A tryptophan, carrying the largest of all side chains, sits in a loop of our target, a GIY-YIG nuclease superfamily protein from Bacteroidetes bacterium ADurb.Bin141. Facing it is an 89-residue minibinder with three helices.

Target sequence: MPCAYIIFSPALNKFYIGASSENATQRLEKHNLASYGSHFTSAANDWQLKLEIPCASFSLARKIELYIKKMKSRKFIEKLIASPDEVQILIDKCSATDSPD

Starting binder: NEDEEENFKNEAEAARGAKRLKDAMLRFMDEAEEADDRESAEAAAYLASNFVVAIRKAKSFEERKEIYREYRRILRKIKERYRRRRAAQ

Predicted complex (target, then binder):
């Protein structure tokens, strides 16, 4: 199921926003399991899923991802994590732009 | 040194080098996001967090040097893949 997602690294004190054609847990596991070196997997659990926004299409998930990225606001990200109502408003805004925009 | 593998003499040099490498990872993440290369940006983000955690868990100067070299090599591979994609377009 497509989704827009927000993950957080305590070590970096940074959020990352993405969109996936798979659910966010599977996407995170793929990166945590990817072998780049012998030490990579021991640190794999630092990224924490903070929000997953399931979407009917990848196109919608992508619009949501881009909207959040363009806001460039940690305060906005934290509001989305804390408020299902804010998430729904965002979904409605992005859904209303039915053209490719 | 950002261009070549560094041979640190002591813990202080290693700590400064580790910070430079983490910052290079994050700068590359920003570059890849600007270019809308989501795969590269995500790989850089994951690499940066894993590197910081690995350095913190390391028990010795030799282990920290080994981690630095490994992650620098990985960053070079990610950057090379990114450059090939851009050159193909």
């Amino acid at each position: 199921m497509p989704c827009a997602y927000i993950i957080f690294s305590p070590a970096l004190n940074k959020f990352y926003i993405g969109a996936s054609s798979e659910n966010a847990t599977q996407r995170l596991e793929k990166h945590n399991l990817a072998s780049y070196g012998s030490h990579f997997t021991s640190a794999a659990n630092d990224w924490q899923l903070k929000l997953e926004i399931p979407c009917a299409s990848f196109s919608l998930a992508r619009k949501i991802e881009l909207y959040i990225k363009k806001m460039k606001s940690r305060k906005f990200i934290e509001k989305l994590i804390a408020s299902p109502d804010e998430v729904q408003i965002l979904i409605d805004k992005c859904s209303a732009t039915d053209s490719p925009d | 040194n950002e261009d070549e593998e560094e041979n640190f003499k002591n813990e202080a040099e290693a700590a400064r080098g580790a910070k430079r490498l983490k910052d290079a990872m994050l700068r590359f993440m920003d570059e890849a996001e600007e270019a809308d290369d989501r795969e590269s940006a995500e790989a850089a983000a994951y690499l940066a967090s894993n590197f910081v955690v690995a350095i913190r868990k390391a028990k010795s100067f030799e282990e920290r040097k080994e981690i630095y070299r490994e992650y620098r090599r990985i960053l070079r591979k990610i950057k090379e893949r990114y450059r090939r994609r851009r050159a193909a377009q």

Every structure here, and every rise or fall in binding, comes from computation, with no measurement to confirm it. Each variant carries several binder edits and is compared with the parent, the best design so far.

## Positions 46 and 70

Problem: What do Y46V in helix 2 and E70I in helix 3 do?

Solution: Predicted affinity is lower, so the starting design remains the parent. Binder Tyr46 lies against the target's Ile7, Leu28, His31 and Trp47, while the smaller valine reaches only His31. Binder Ile70 also gives up glutamate's contact with target His39. Either loss could matter.

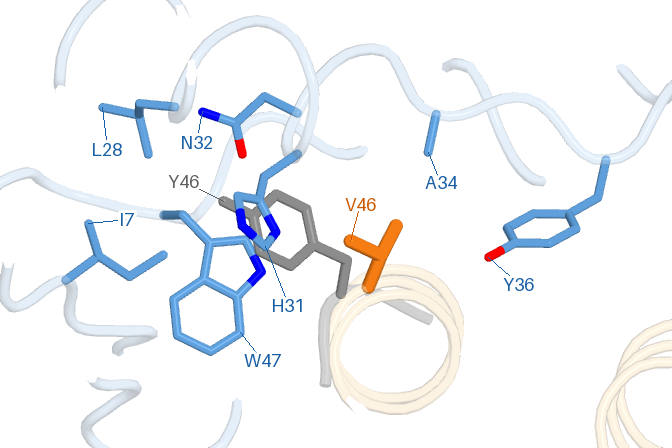
Y46V near target Ile7, Leu28, His31 and Trp47, with the old side chain gray, the new one orange and target residues blue. The close-ups each come from a single predicted structure, whose polar contacts are dashed; the text counts only contacts that most of the models share.

## Positions 33 and 41

Problem: How does the binder take E33S in helix 1 and A41G in helix 2?

Solution: Predicted affinity is higher, and this becomes the parent. Binder Ser33 replaces a salt bridge to target Lys69 with a hydrogen bond, while Gly41, like alanine, only grazes target Tyr16. Binder Ala45 gains a backbone hydrogen bond to target Trp47, so the smaller side chains may let the helices settle differently.

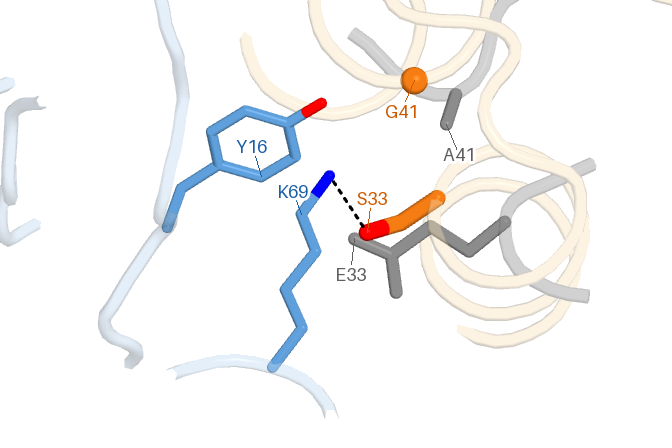
E33S and A41G with target Tyr16 and Lys69.

## Positions 36 and 56

Problem: What follows from D36S, in the loop after helix 1, and R56E in helix 2?

Solution: Predicted affinity is about the same, and the parent stays. Binder Ser36 loses aspartate's salt bridge to target Arg62 but also escapes the like charge of target Glu65, effects that may cancel. Position 56 gives up only a faint touch on target Ala11.

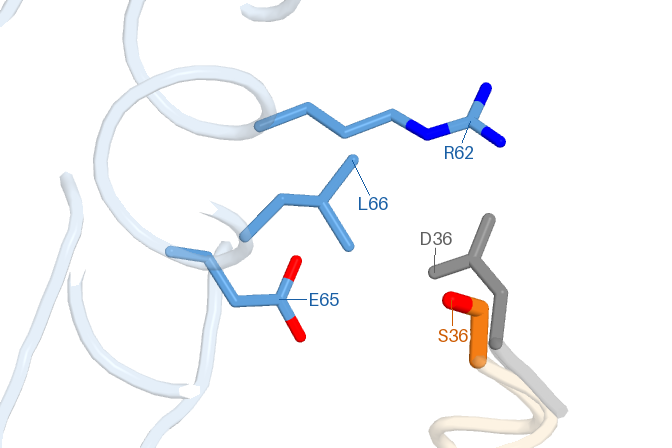
D36S with target Arg62, Glu65 and Leu66.

## Positions 67 and 77

Problem: How does helix 3 fare with I67E and K77Y?

Solution: Predicted affinity is much lower. Binder Ile67 rests on target Phe40, whereas glutamate hydrogen-bonds to target His39. Tyr77 meets target Tyr36 just as lysine does. Replacing a greasy contact with a charge beside an aromatic ring is a plausible cost.

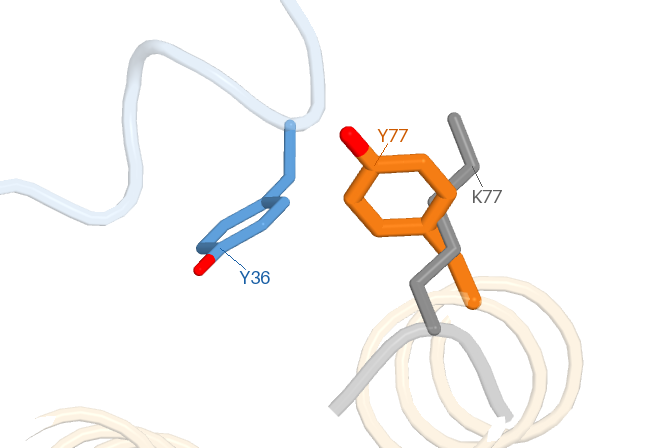
K77Y with target Tyr36.

## Positions 38 and 70

Problem: What about R38I in helix 2, with E70Y?

Solution: This pair has lower predicted affinity. Binder Arg38 forms a salt bridge with target Glu65 and hydrogen-bonds to the backbone of target Ala19, and isoleucine can do neither. Binder Tyr70 merely skims the target loop where Glu70 bonds to the His39 backbone. Both edits remove polar links.

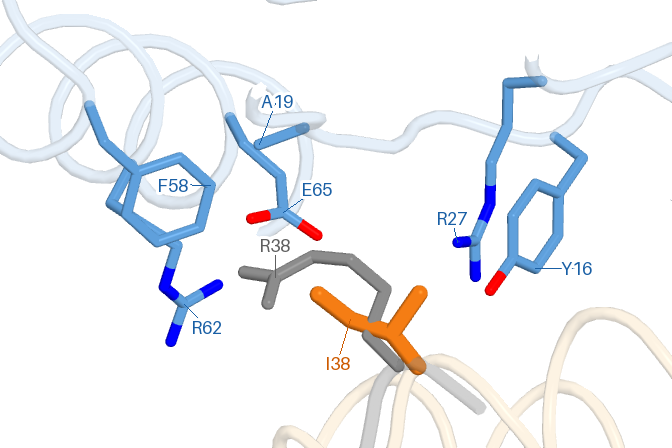
R38I with target Tyr16, Ala19, Arg27 and Glu65.

## Positions 22 and 46

Problem: What happens with K22H in helix 1 and Y46R?

Solution: Predicted affinity is far lower, and the binder cannot be placed reliably. In the parent, binder Lys22 touches target Leu12, and Tyr46 meets target His31 and Asn45. Arginine may suit that ring-lined surface poorly, but no new contacts can be read.

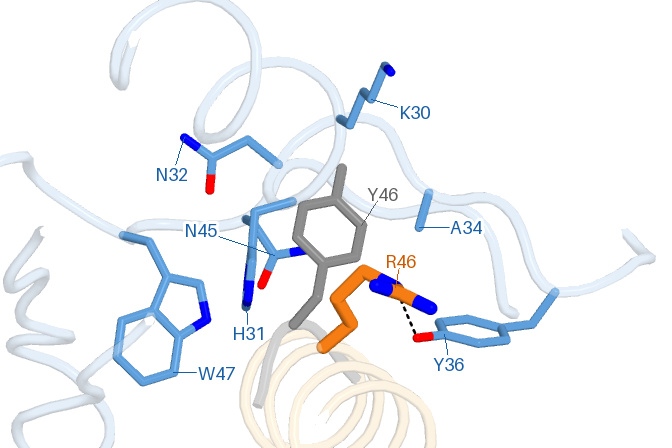
Y46R with target His31, Asn45 and Trp47.

## Positions 34 and 70

Problem: Where do E34N in helix 1 and E70I lead?

Solution: They lead to lower predicted affinity. Binder Glu34 only brushes target Lys69 and Lys72, and asparagine drops that contact. Binder Ile70 still meets target Phe40 but cannot hydrogen-bond to the His39 backbone. Lost charge attraction and the lost bond are both candidates.

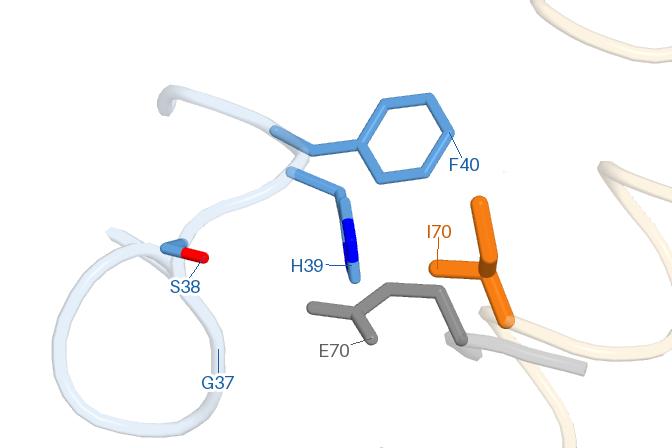
E70I with target His39 and Phe40.

## Positions 70 and 71

Problem: What if E70I comes with its neighbor Y71F?

Solution: Again, predicted affinity is lower. Binder Phe71 keeps tyrosine's contact with target Phe40 and adds Thr41, while Ile70 lacks the bond to target His39. Every variant carrying E70I so far has lost ground, which casts suspicion on it without isolating it.

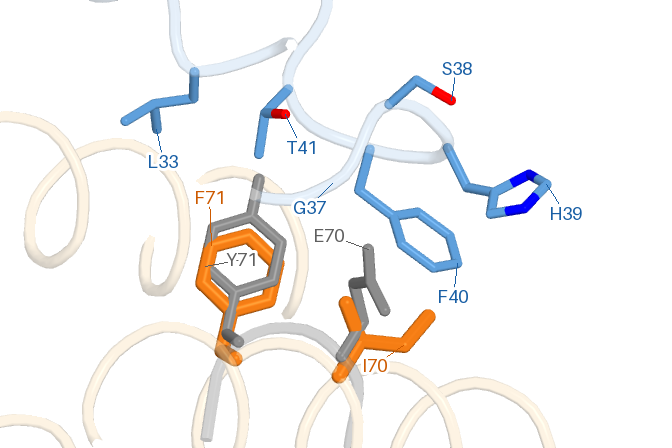
E70I and Y71F with target His39, Phe40 and Thr41.

## Positions 36 and 70

Problem: What is the effect of D36Y and E70L?

Solution: Predicted affinity is much lower, with no trustworthy binding arrangement. Tyrosine cannot form the binder's salt bridge to target Arg62, nor leucine its hydrogen bond to target His39. Since serine at 36 is tolerated in an earlier variant, bulk may matter more there than charge.

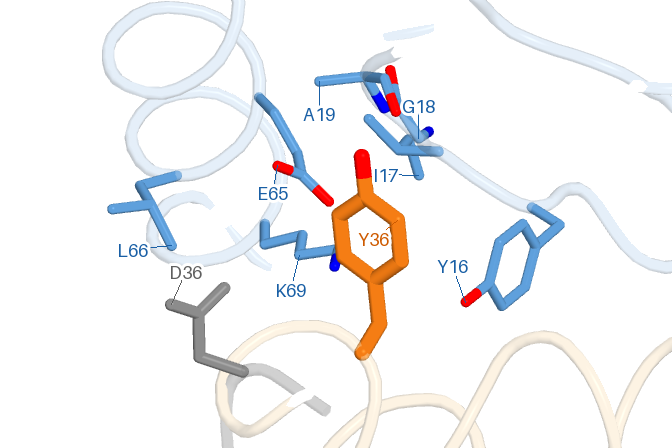
D36Y, laid onto the parent's pose, with target Tyr16, Glu65, Leu66 and Lys69.

## Positions 33, 43, 46 and 79

Problem: How do S33M, A43D, Y46I and K79Q, spread over all three helices, combine?

Solution: The combination has lower predicted affinity. Binder Met33 lies against target Tyr16 and Lys69 without serine's hydrogen bond. Asp43 swaps alanine's nonpolar contact with target Tyr36 for a hydrogen bond. Ile46 keeps target His31, trading Asn45 for Ala34 and Tyr36, and position 79 stays clear of the target. No single cause stands out.

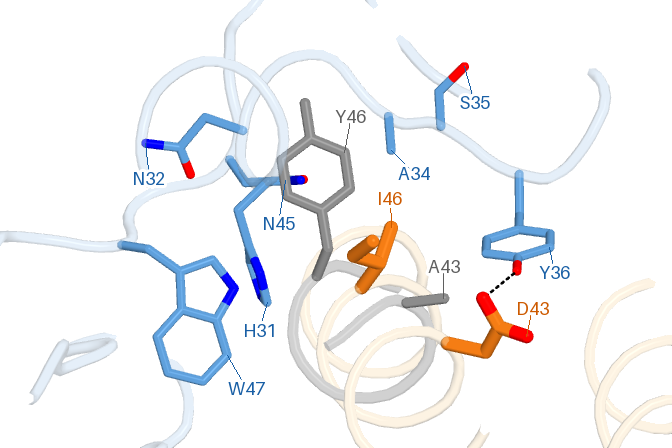
Y46I and A43D with target His31, Ala34, Tyr36 and Asn45.

## Positions 43 and 71

Problem: What comes of A43E and Y71W?

Solution: Predicted affinity is lower than the parent's. Binder Trp71 meets target Phe40 as tyrosine does, but Glu43 hardly reaches target Tyr36, and binder Lys77 and Ile78 lose that ring too. A long, charged side chain at 43 may disturb the packing around it.

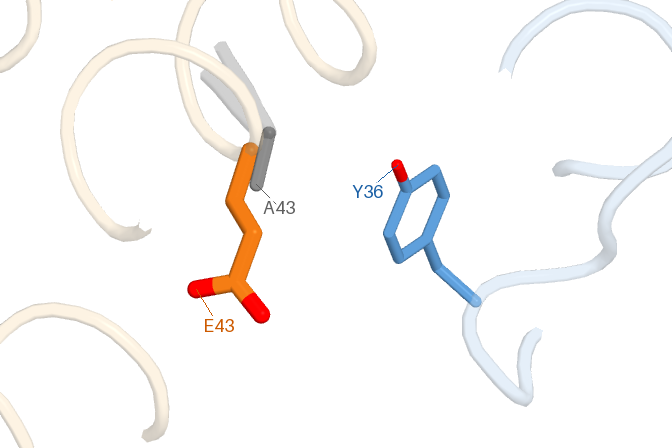
A43E with target Tyr36.

## Positions 38, 56, 70 and 78

Problem: What do R38F, R56K, E70D and, in helix 3, I78R do together?

Solution: Predicted affinity comes out far lower. Binder Phe38 sits against the target's charged Arg62 and Glu65, with neither arginine's salt bridge nor its hydrogen bond. The shorter Asp70 misses the target's His39 backbone, Arg78 loosens isoleucine's hold on target Tyr36, and Lys56 slips off target Ala11. The losses probably add up.

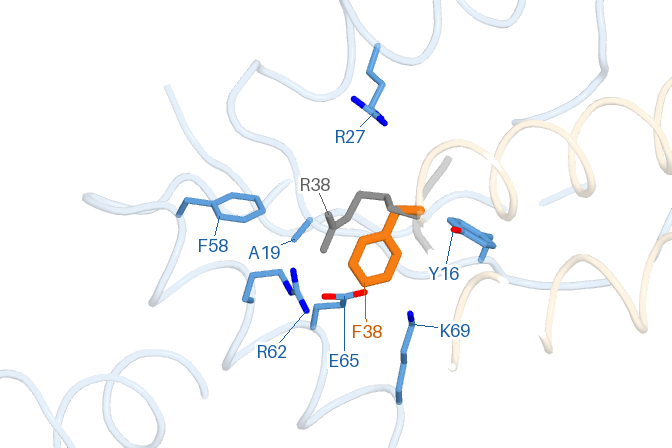
R38F with target Ala19, Arg62 and Glu65.

## Positions 41 and 49

Problem: How does helix 2 respond to G41W and S49L?

Solution: Here predicted affinity is much lower. Binder Trp41 reaches target Tyr16, His31 and Trp47, while Leu49 keeps serine's packing but loses its hydrogen bond to Trp47. Binder Glu42 also loses its bond to target Tyr5 and its contact with Tyr16, suggesting that the added bulk displaces a useful neighbor.

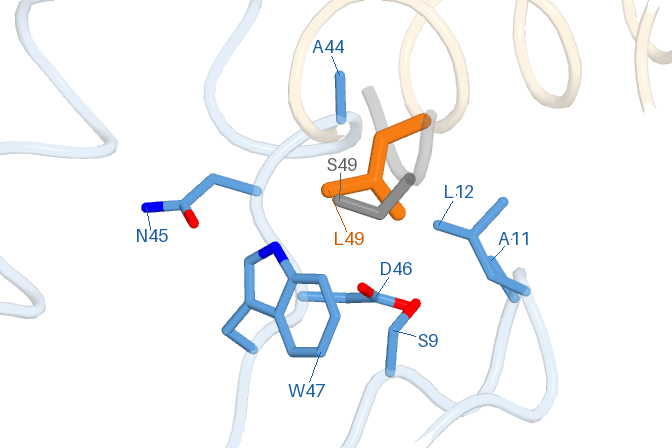
S49L with target Leu12, Ala44 and Trp47.

## Positions 38 and 53

Problem: What about R38H and V53I, both in helix 2?

Solution: Predicted affinity is higher, and both edits pass into the new parent. Binder His38 hydrogen-bonds to target Tyr16 and Glu65 and packs against Tyr16 and Gly18. It appears to keep a polar link to Glu65 while avoiding arginine's repulsion from target Arg62. Binder Ile53 reaches target Ala11 and Asp46, where valine meets Ala44, and may share the credit.

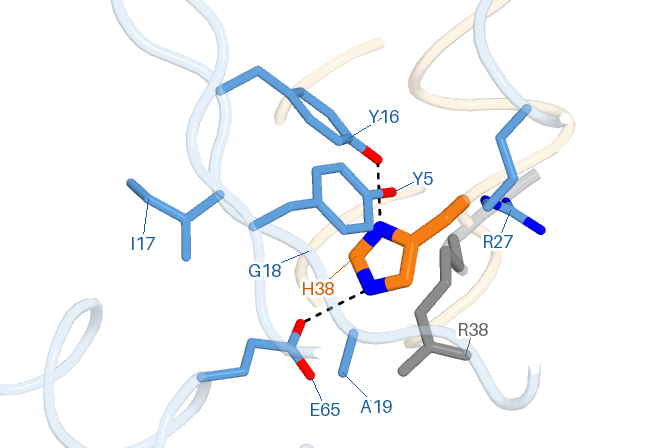
R38H with target Tyr16, Gly18, Arg27 and Glu65.

## Positions 50 and 71

Problem: What changes with N50K in helix 2 and Y71G?

Solution: Predicted affinity is essentially unchanged, so the parent stays. Binder Lys50 keeps asparagine's contact with target Phe40 and adds a hydrogen bond to the target's Ala43 backbone. Gly71 nearly lets go of Phe40, but binder Phe51 and Ile67 now meet that ring, perhaps compensating.

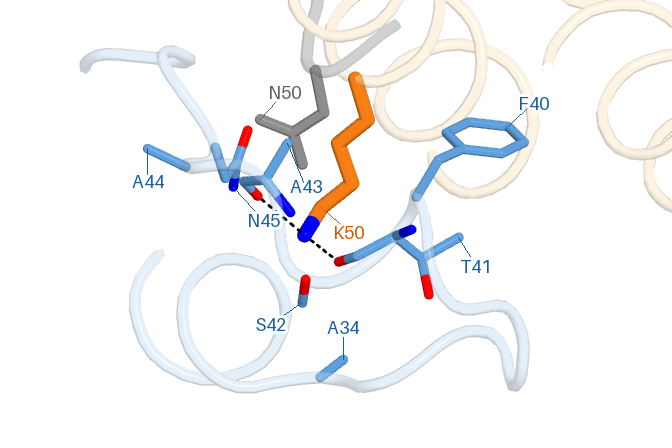
N50K with target Phe40, Ala43 and Asn45.

## Positions 33 and 43

Problem: How do S33D and A43Q fare?

Solution: The result is far lower predicted affinity. Binder Asp33 turns serine's hydrogen bond with target Lys69 into a salt bridge and bonds to target Tyr16, while binder His38 loses its own bond to Tyr16. Gln43 replaces alanine's packing on target Tyr36 with a hydrogen bond. The contacts alone do not explain so large a drop.

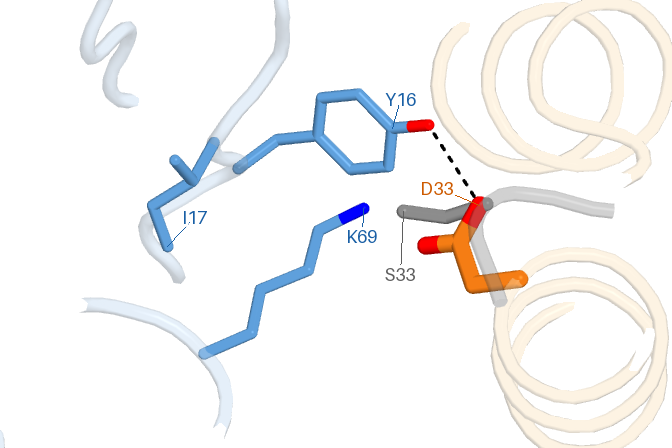
S33D with target Tyr16 and Lys69.

## Positions 26, 42, 73 and 74

Problem: What follows from L26F in helix 1, E42D in helix 2, and R73E and I74M in helix 3?

Solution: Predicted affinity is much lower. Binder Asp42 keeps glutamate's links to target Tyr5 and Arg27 and adds bonds to Tyr16. Phe26 adds target Leu12 to Lys14, Met74 settles on target Tyr36 and Phe40, and position 73 stays out of contact. Binder Lys22 and Ser33 lose contacts, hinting that helix 1 shifts, but the cause is unclear.

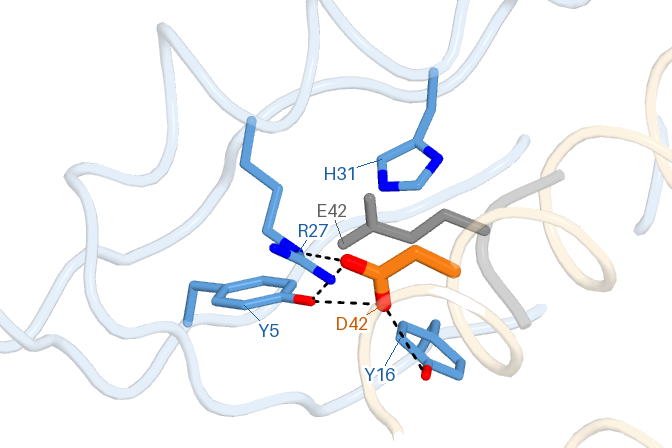
E42D with target Tyr5, Tyr16, Arg27 and His31.

## Positions 39, 45, 46 and 71

Problem: What do E39D, A45F and Y46I in helix 2 do alongside Y71F?

Solution: Predicted affinity is higher, and all these edits are kept. Binder Ala45 meets only target Trp47, but phenylalanine spreads across the target's strands, reaching Ile7, Phe8, Ser9, Lys14, Phe15 and Tyr16, plus Leu12 in the loop. Ile46 retains target Leu33 and Trp47 and trades Leu28 for His31. Phe71 adds target Thr41, while position 39 remains marginal. Y46I and Y71F also appear in losing variants, so Phe45 is the likeliest contributor, though it is never tried alone.

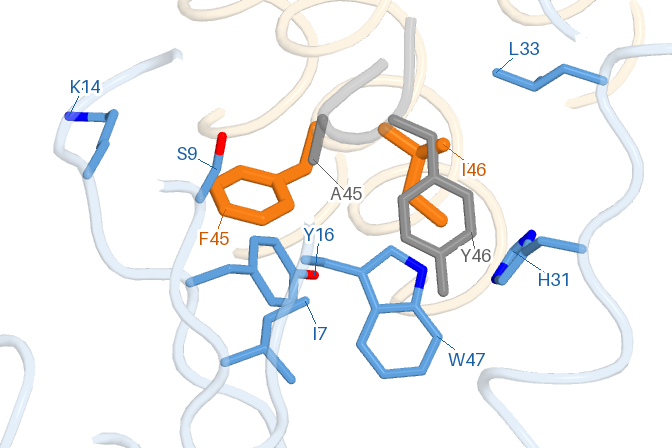
A45F and Y46I with target Ile7, Lys14, Tyr16, His31 and Trp47.

## What the target wants

That last variant is the best overall, with a confidently modelled interface and far higher predicted affinity than the start. It carries E33S, R38H, E39D, A41G, A45F, Y46I, V53I and Y71F.

Final binder: NEDEEENFKNEAEAARGAKRLKDAMLRFMDEASEADDHDSGEAAFILASNFVIAIRKAKSFEERKEIYREFRRILRKIKERYRRRRAAQ

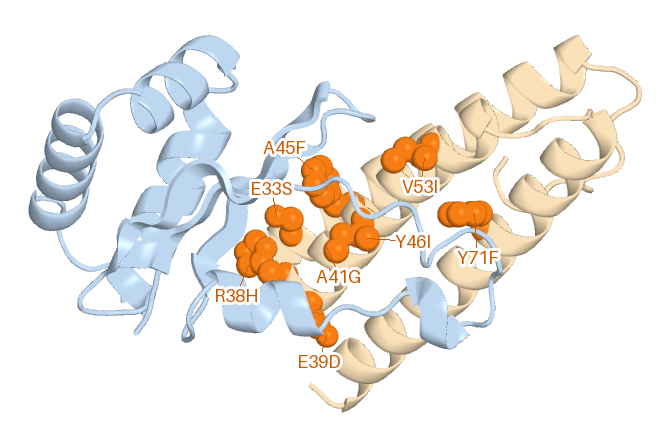
The final complex, with the target pale blue, the binder pale orange and side chains that differ from the start as orange spheres.

The predictions favor a binder centered on helix 2. It has an aromatic ring at 45 against the target's strands, a hydrophobic side chain at 46 by target His31 and Trp47, and isoleucine at 53 by target Ala11. Its polar anchors are binder His38, bonding to target Tyr16 and Glu65, and Glu42, bonding to target Tyr5, Arg27 and His31. Small residues are favored at binder positions 33, 41, 43 and 49.

In helix 3, the predictions favor nonpolar cover for two target rings, with binder Ile67 and Phe71 on Phe40, and Ile74 and Ile78 on Tyr36. Glutamate is worth keeping at 70, since every variant replacing it has lower predicted affinity.

They disfavor purely hydrophobic residues at 38, bulk at 36 or 41, larger polar residues at 43, and charge at 46, 67 or 78. Because the edits always come in groups, each of these preferences is an inference.